Student: An aspartate sits in a loop of this site, just ahead of a methionine and a proline. What protein is it part of?

Tutor: A copper-binding protein from Pseudomonadota, possibly just one domain. Every structure and outcome we discuss comes from computation, not measurement.

Student: Here is the target: MLSVTAAAWTPGAFAQAAPANQAAAPASADLTDGEIRKVDKTTGKITIKHGRIKHLDMPAMTMVFQARDATLLDKVQAGDKVRFGADKDGEKLIVTDIQPIR

And the starting nanobody: DVQLVESGGGLVQPGGSLRLSCAYSGSIYRINVVDWYRQAPGKERELVAGIARGVDGAADSTNYADSVKGRFTISRDSAKNTVYLQMNSLKPEDTAVYYCNARVFSAARMYSYWGQGTQVTVSS

The two are predicted to dock like this:
């Protein structure tokens, strides 16, 4: 019964009906461009100067996020340009994925 | 705690203008983002415009819904702890209750505060 057609959900509107996905980890559609300003591996926090994050109604700004998994912080350092996934859990701002750009 | 008070709503004819004010107060924090939302009868609340504090000497960042771009302007007066929404060329479809929302970010957390709203009615 499980549909394997993830791609059906991604046409520009990001409506559930058509696309599939990787939907929750939507590669380019939900990722936000940013620049790493600070990584604090002791607290698991990361400061990112980022573009608009539509699904959180966040404008372009510089913000502190909590890494969901400390190993995400091993992939980056201050000055890196990235694409990253963000989400909110209650009041907490979380980075869910980070992909360095070059 | 943060309190927001909207004002400046009212009745205006199509093509007219209004300026909404969102005055904020609280003990000891800095508001990072202020947005205006609106909700018309029977519709979902929608984001209208937002302003985010610039960092490192940068100017504030603004954004607008497509339906109001070019007609509405958001601005901030930090000395008065107030954000304004200048609404020009008003149309009947702009009729709604307008809500101010402020967001404060601290230690990887976001806190959100809402005002009680101000009515804008555009009617011939």
């Amino acid at each position: 019964m499980l549909s394997v057609t993830a791609a059906a959900w991604t046409p520009g509107a990001f409506a559930q009906a058509a696309p599939a996905n990787q939907a929750a980890a939507p590669a380019s559609a939900d990722l936000t461009d940013g620049e790493i300003r600070k990584v604090d591996k002791t607290t698991g926090k990361i400061t990112i100067k980022h573009g608009r994050i539509k699904h959180l109604d966040m404008p372009a700004m510089t913000m502190v996020f909590q890494a969901r998994d400390a190993t995400l912080l091993d992939k980056v350092q201050a000055g890196d340009k990235v694409r990253f996934g963000a989400d909110k859990d209650g009041e907490k701002l979380i980075v869910t994925d980070i992909q360095p750009i070059r | 705690d943060v309190q927001l008070v909207e004002s400046g709503g009212g009745l205006v004819q199509p093509g007219g203008s209004l300026r909404l004010s969102c005055a904020y107060s609280g003990s000891i924090y800095r508001i990072n983002v202020v947005d205006w939302y609106r909700q018309a009868p029977g519709k979902e609340r929608e984001l209208v415009a937002g302003i985010a504090r610039g960092v490192d000497g940068a100017a504030d960042s603004t954004n607008y819904a497509d339906s109001v771009k070019g007609r509405f302007t958001i601005s901030r007066d930090s000395a008065k702890n107030t954000v304004y929404l200048q609404m020009n060329s008003l149309k009947p479809e702009d009729t709604a209750v307008y809500y101010c929302n402020a967001r404060v970010f601290s230690a990887a957390r976001m806190y959100s505060y809402w005002g009680q709203g101000t009515q804008v009615t555009v009617s011939s």

How do they meet?

Tutor: Numbering sequentially along each chain, that aspartate is the target's D57, hydrogen-bonded to the binder's Y37 and R103. The binder's CDR3 also lies against the target's M58, M61 and M63, and pairs backbones with E91 and L93. The best design so far is always our parent.

Student: What happens with V33F in CDR1, plus F105V and A108Y in CDR3?

Tutor: That mutant ranks far lower, with no reliable pose. In the parent, V33 touches the target's P59 and M61, F105 covers the methionines and L93, and A108 meets V64 and F65. Crowding or lost packing could be responsible, but the swaps can't be separated.

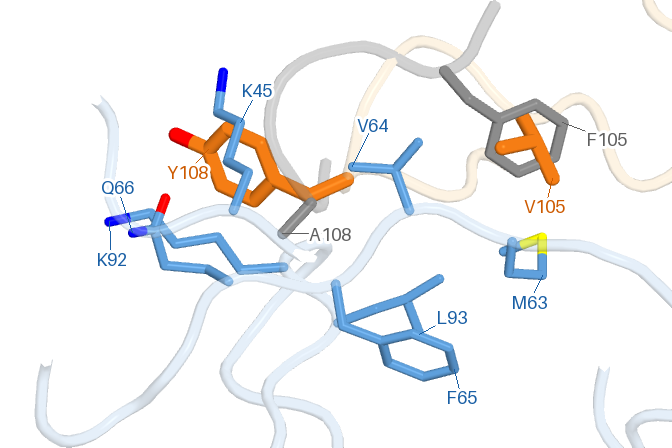
A108Y and F105V near the target's M63, V64, F65 and L93, with old side chains gray, new ones orange and target residues blue. Dashes in these pictures mark polar contacts in a single prediction; the discussion ignores those that don't recur across predictions.

Student: And A52F in CDR2 with A108G?

Tutor: The modelled interface improves, and this becomes the parent. F52 keeps alanine's contact with the target's P59, offering a broader surface. G108 gives up V64 and F65 but retains the backbone hydrogen bond to L93. The pose shifts: the binder's F105 leaves M63 and L93 for P59, R103 loses its bond to D57's backbone, and D35 approaches D57. Neither swap earns the credit alone.

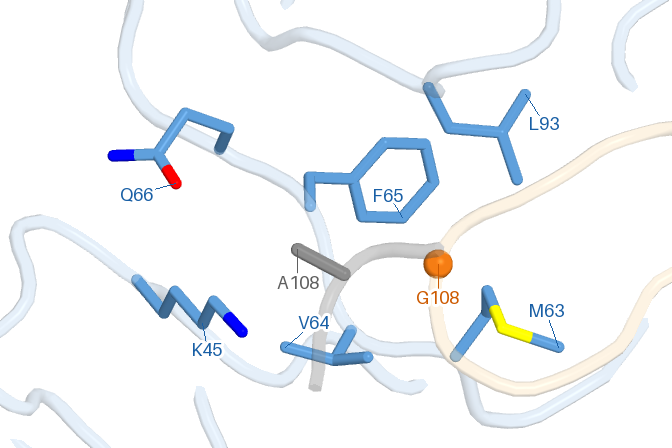
A108G near the target's V64, F65 and L93.

Student: What about R103K in CDR3?

Tutor: It ranks far higher and is carried forward. The arginine only grazes the target's L56 and D57, whereas lysine lies against D57 and forms a salt bridge. Both are positive, so lysine's more compact tip probably just fits this carboxylate better.

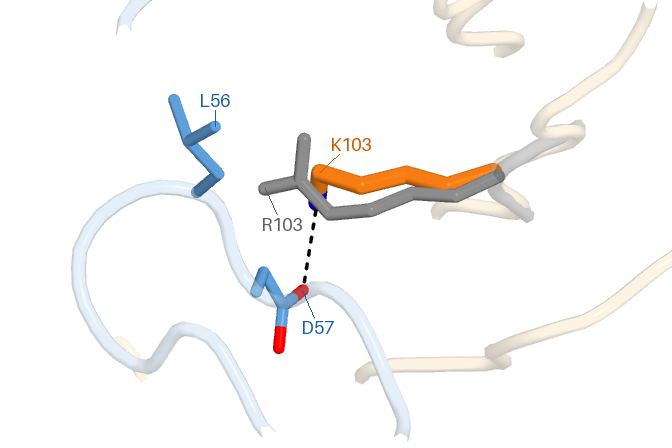
R103K beside the target's L56 and D57.

Student: Suppose we combine I31P in CDR1 with S106R and M110I in CDR3.

Tutor: Predicted binding is improved, and all three swaps stay. Neither residue at 31 has a lasting target contact, and both at 106 merely brush M63. I110 keeps methionine's contact with the target's K88 and its backbone bond to E91, while adding packing against E91 and L93. A branched hydrophobe suits a strand, so it is a plausible contributor, though untested alone.

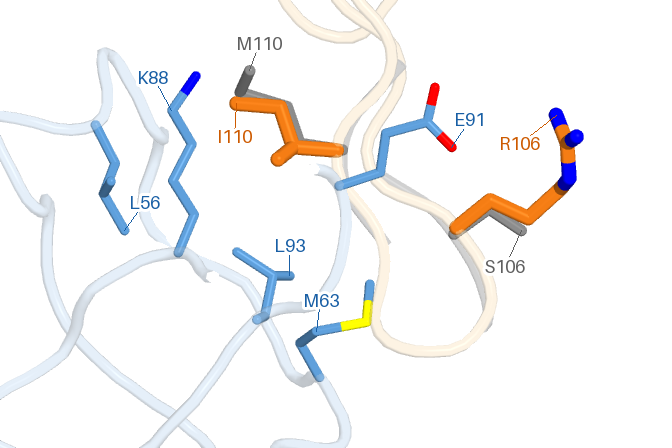
M110I and S106R near the target's M63, K88, E91 and L93.

Student: How does N32D in CDR1 fare?

Tutor: Predicted binding is essentially unchanged, so the parent stands. Asparagine skims the target's P59 and M61, and the similarly shaped aspartate settles against M61 without apparent benefit.

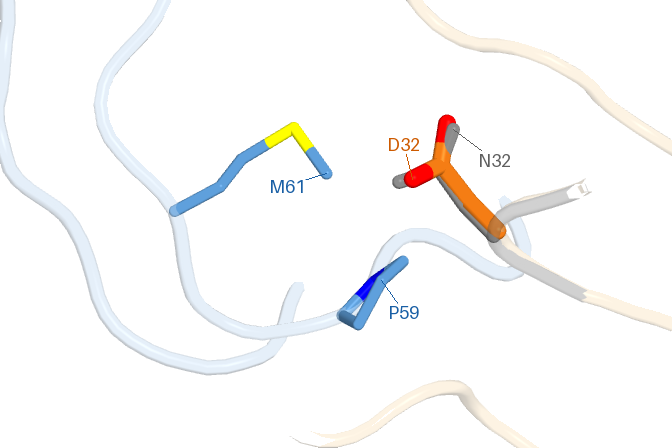
N32D near the target's P59 and M61, with the old binder laid onto the new pose.

Student: What if we pair F52A with K103R?

Tutor: The mutant ranks far worse, and its placement is uncertain. In the parent, F52 now spans the target's R52, D57 and P59, and K103 pairs with D57. Alanine can't cover that surface, and arginine has already looked a poorer fit, so both may contribute.

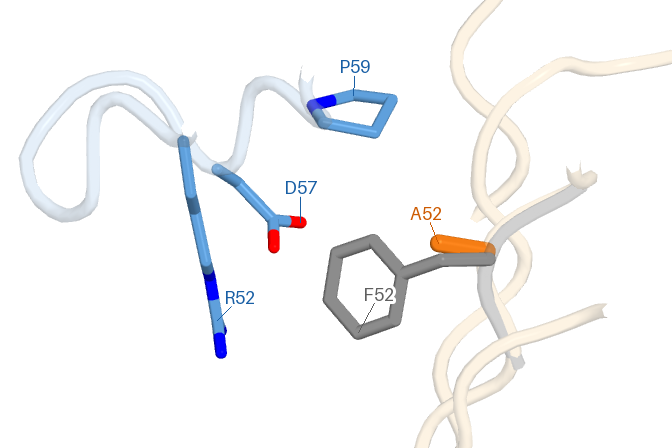
F52A near the target's R52, D57 and P59, laid onto the earlier design's pose.

Student: And F105L alone?

Tutor: The modelled interface deteriorates sharply, leaving no dependable pose. The parent's F105 rests on the target's D57, M58, P59 and M61. Leucine is hydrophobic too, but lacks the flat aromatic face that tends to suit proline rings and methionine sulfurs.

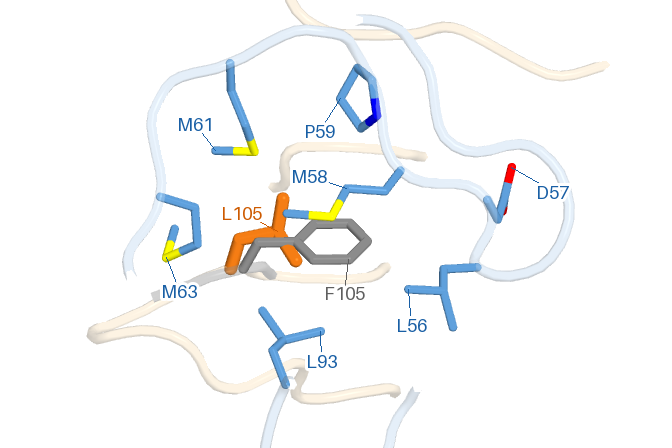
F105L near the target's M58, P59 and M61, laid onto the earlier design's pose.

Student: What does F105M do?

Tutor: It ranks far lower too, again without a trustworthy pose. Methionine is longer than leucine and more flexible, which suggests that hydrophobic reach can't replace the ring on this loop.

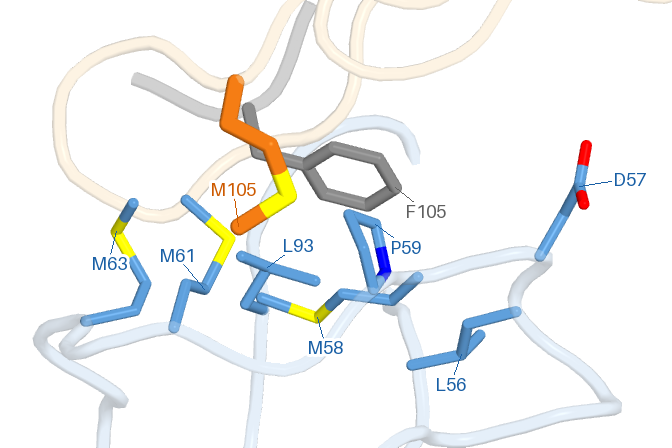
F105M near the target's M58, P59 and M61, laid onto the earlier design's pose.

Student: How about F52A with G108A?

Tutor: It is predicted to bind more weakly. A52 holds only the target's P59, losing R52 and D57, and the binder's F105 also leaves D57. A108 regains V64 and F65, while R109 gains a salt bridge to E91 and contact with K92. Those gains seem not to repay the losses around D57, though the swaps remain entangled.

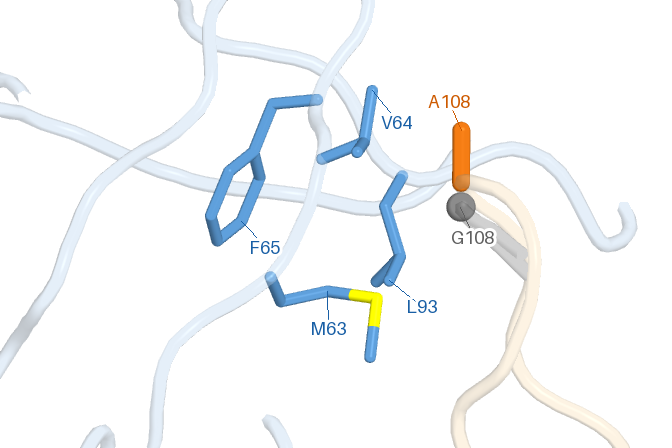
G108A near the target's V64, F65 and L93.

Student: And V33T with K103R?

Tutor: Predicted binding is greatly reduced, and no clear pose emerges. Threonine adds a hydroxyl where valine meets the target's nonpolar P59, and arginine replaces the lysine bridging to D57. The earlier lysine result makes K103R a suspect, without clearing V33T.

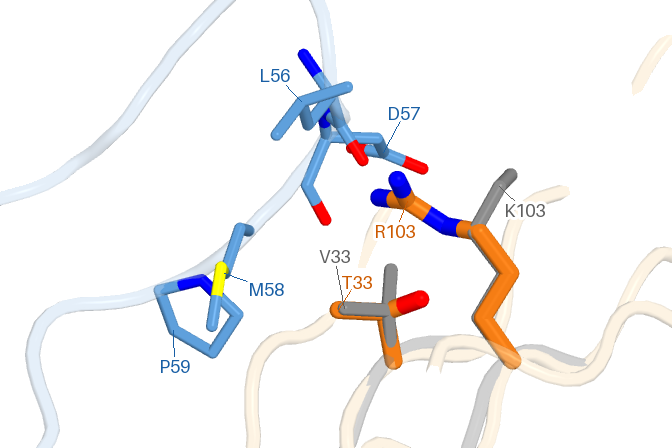
K103R and V33T near the target's D57 and P59, laid onto the earlier design's pose.

Student: What comes of Y111F in CDR3?

Tutor: It ranks about level, and we keep the parent. Either ring lies against the target's E91, so the hydroxyl appears dispensable.

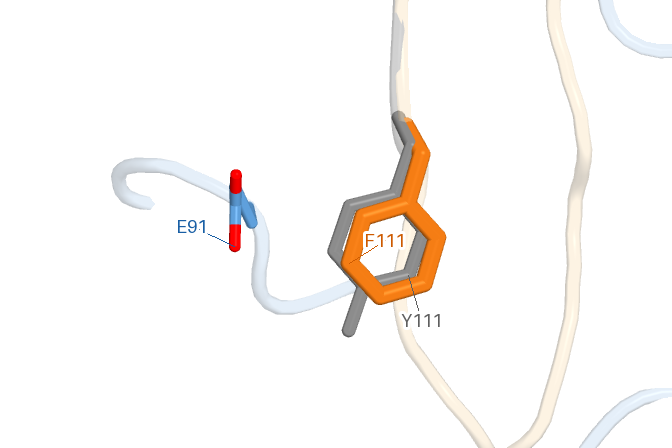
Y111F beside the target's E91.

Student: Take V33A, F105S and G108H together.

Tutor: That mutant ranks much worse and has no convincing pose. It trims the binder's contact with P59, removes the ring covering M58 and M61, and adds bulk beside the backbone bond to L93. Losing F105 might suffice, judging by the single swaps there.

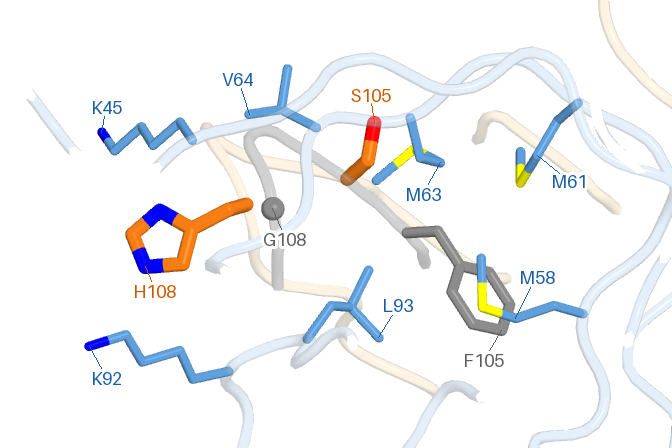
F105S and G108H near the target's M58, M61 and L93.

Student: What about F105Y?

Tutor: It ranks lower. Tyrosine still covers the target's M58, P59 and M61, and trades packing on D57 for hydrogen bonds to the L56 and D57 backbone. The ring seems to preserve the pose, but burying a hydroxyl may cost more than those bonds return.

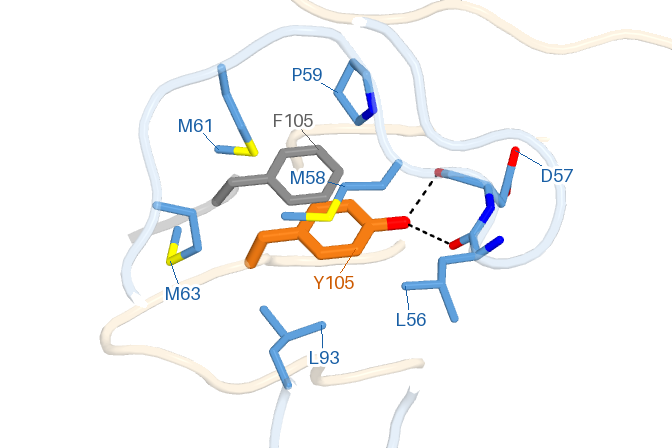
F105Y near the target's L56, D57, M58, P59 and M61.

Student: And D35R in CDR1, with F52W and R109L?

Tutor: The modelled interface deteriorates badly. R35 replaces a like-charge encounter with the target's D57 with a salt bridge, but W52 keeps only P59, losing R52 and D57. In CDR3, L109 touches E91 as arginine does, and adds K92. The larger residues at 35 and 52 may fit poorly around the loop.

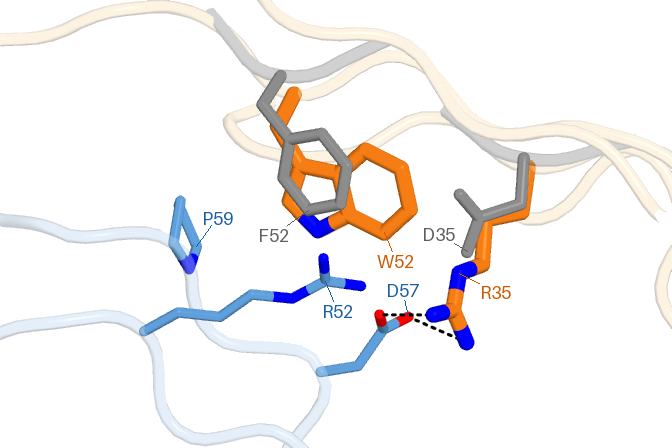
F52W and D35R near the target's R52, D57 and P59.

Student: What of just D35R and F52W?

Tutor: This also ranks far lower, so the drop doesn't require R109L. R35 again bridges to D57, but now sits near the target's positive R52, and W52 touches only R52. Repulsion or lost packing could outweigh the bridge; we can't tell which swap is responsible.

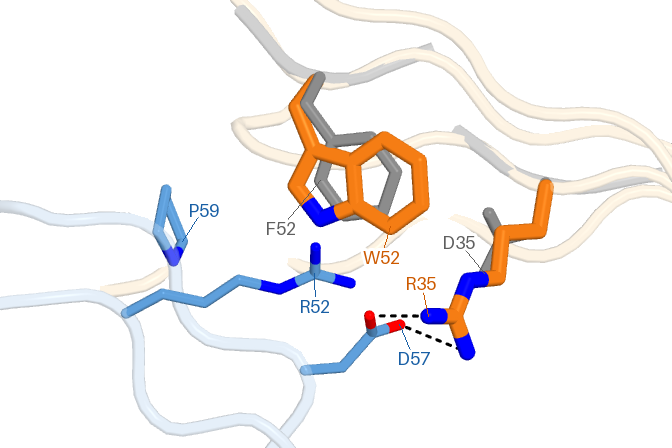
F52W and D35R near the target's R52, D57 and P59, with the old binder laid onto the new pose.

Student: How does R109H do?

Tutor: Predicted binding barely moves, and the parent stays. Histidine keeps the contact with the target's E91 and adds K92. The parent's arginine has no salt bridge here, which may explain why it is replaceable.

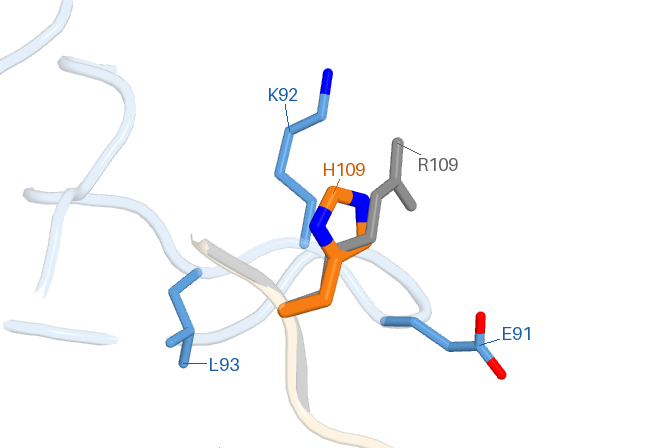
R109H near the target's E91, K92 and L93.

Student: And N32L?

Tutor: It is predicted to bind far more weakly, with no settled pose. Asparagine's faint contacts with the target's P59 and M61 don't explain that. Since aspartate is tolerated, CDR1 may need a small polar residue here to hold its shape.

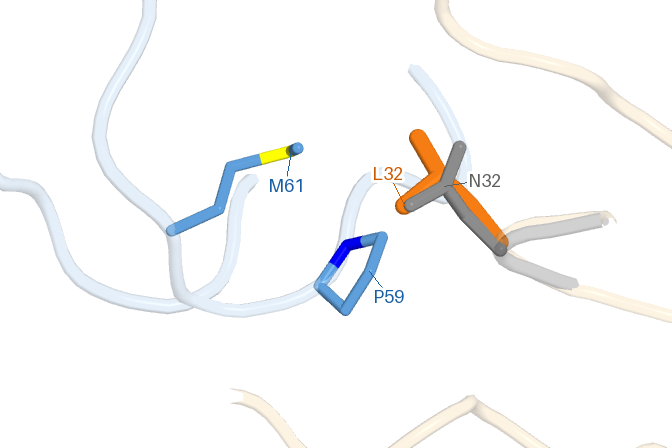
N32L near the target's P59 and M61, laid onto the earlier design's pose.

Student: What happens with D35N?

Tutor: The mutant ranks worse. Asparagine removes the negative charge near the target's D57 and hydrogen-bonds to it, which looks favorable, so the contacts don't account for this result.

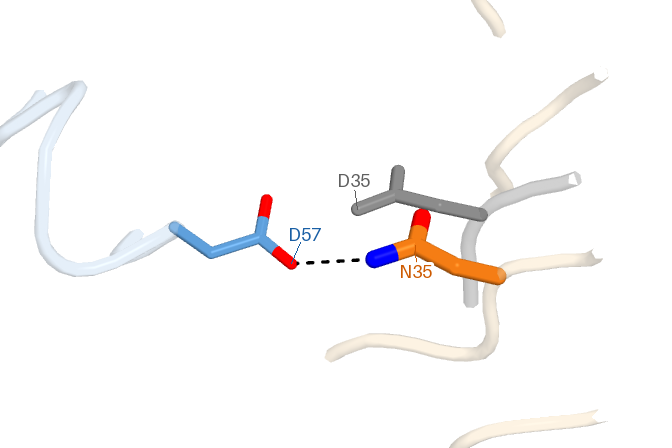
D35N beside the target's D57.

Student: Which design comes out best overall?

Tutor: The parent carrying I31P, A52F, R103K, S106R, A108G and M110I. It ranks far higher than the start, with a confidently predicted interface.

Its sequence is: DVQLVESGGGLVQPGGSLRLSCAYSGSIYRPNVVDWYRQAPGKERELVAGIFRGVDGAADSTNYADSVKGRFTISRDSAKNTVYLQMNSLKPEDTAVYYCNAKVFRAGRIYSYWGQGTQVTVSS

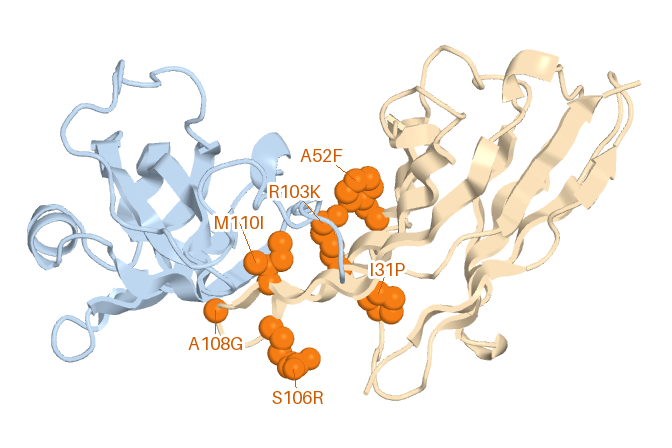
The whole final complex, with the target pale blue, the binder pale orange and side chains that differ from the start as orange spheres.

Student: So what does this target want from a binder?

Tutor: The predictions favor lysine at binder position 103 to pair with the target's D57, and phenylalanine at 105 over M58, P59 and M61. With less certainty, since these swaps come in groups, they favor F52 across the target's R52, D57 and P59, V33 against P59, and G108 and I110 where the backbone pairs with L93 and E91. Positions 109 and 111 tolerate the histidine and phenylalanine tried there, respectively.

They disfavor losing the ring at 105 or adding a hydroxyl to it, leucine at 32, and R35 combined with W52. They also prefer D35 to asparagine despite the neighboring negative charge, so an extra hydrogen bond or salt bridge doesn't guarantee a better modelled interface.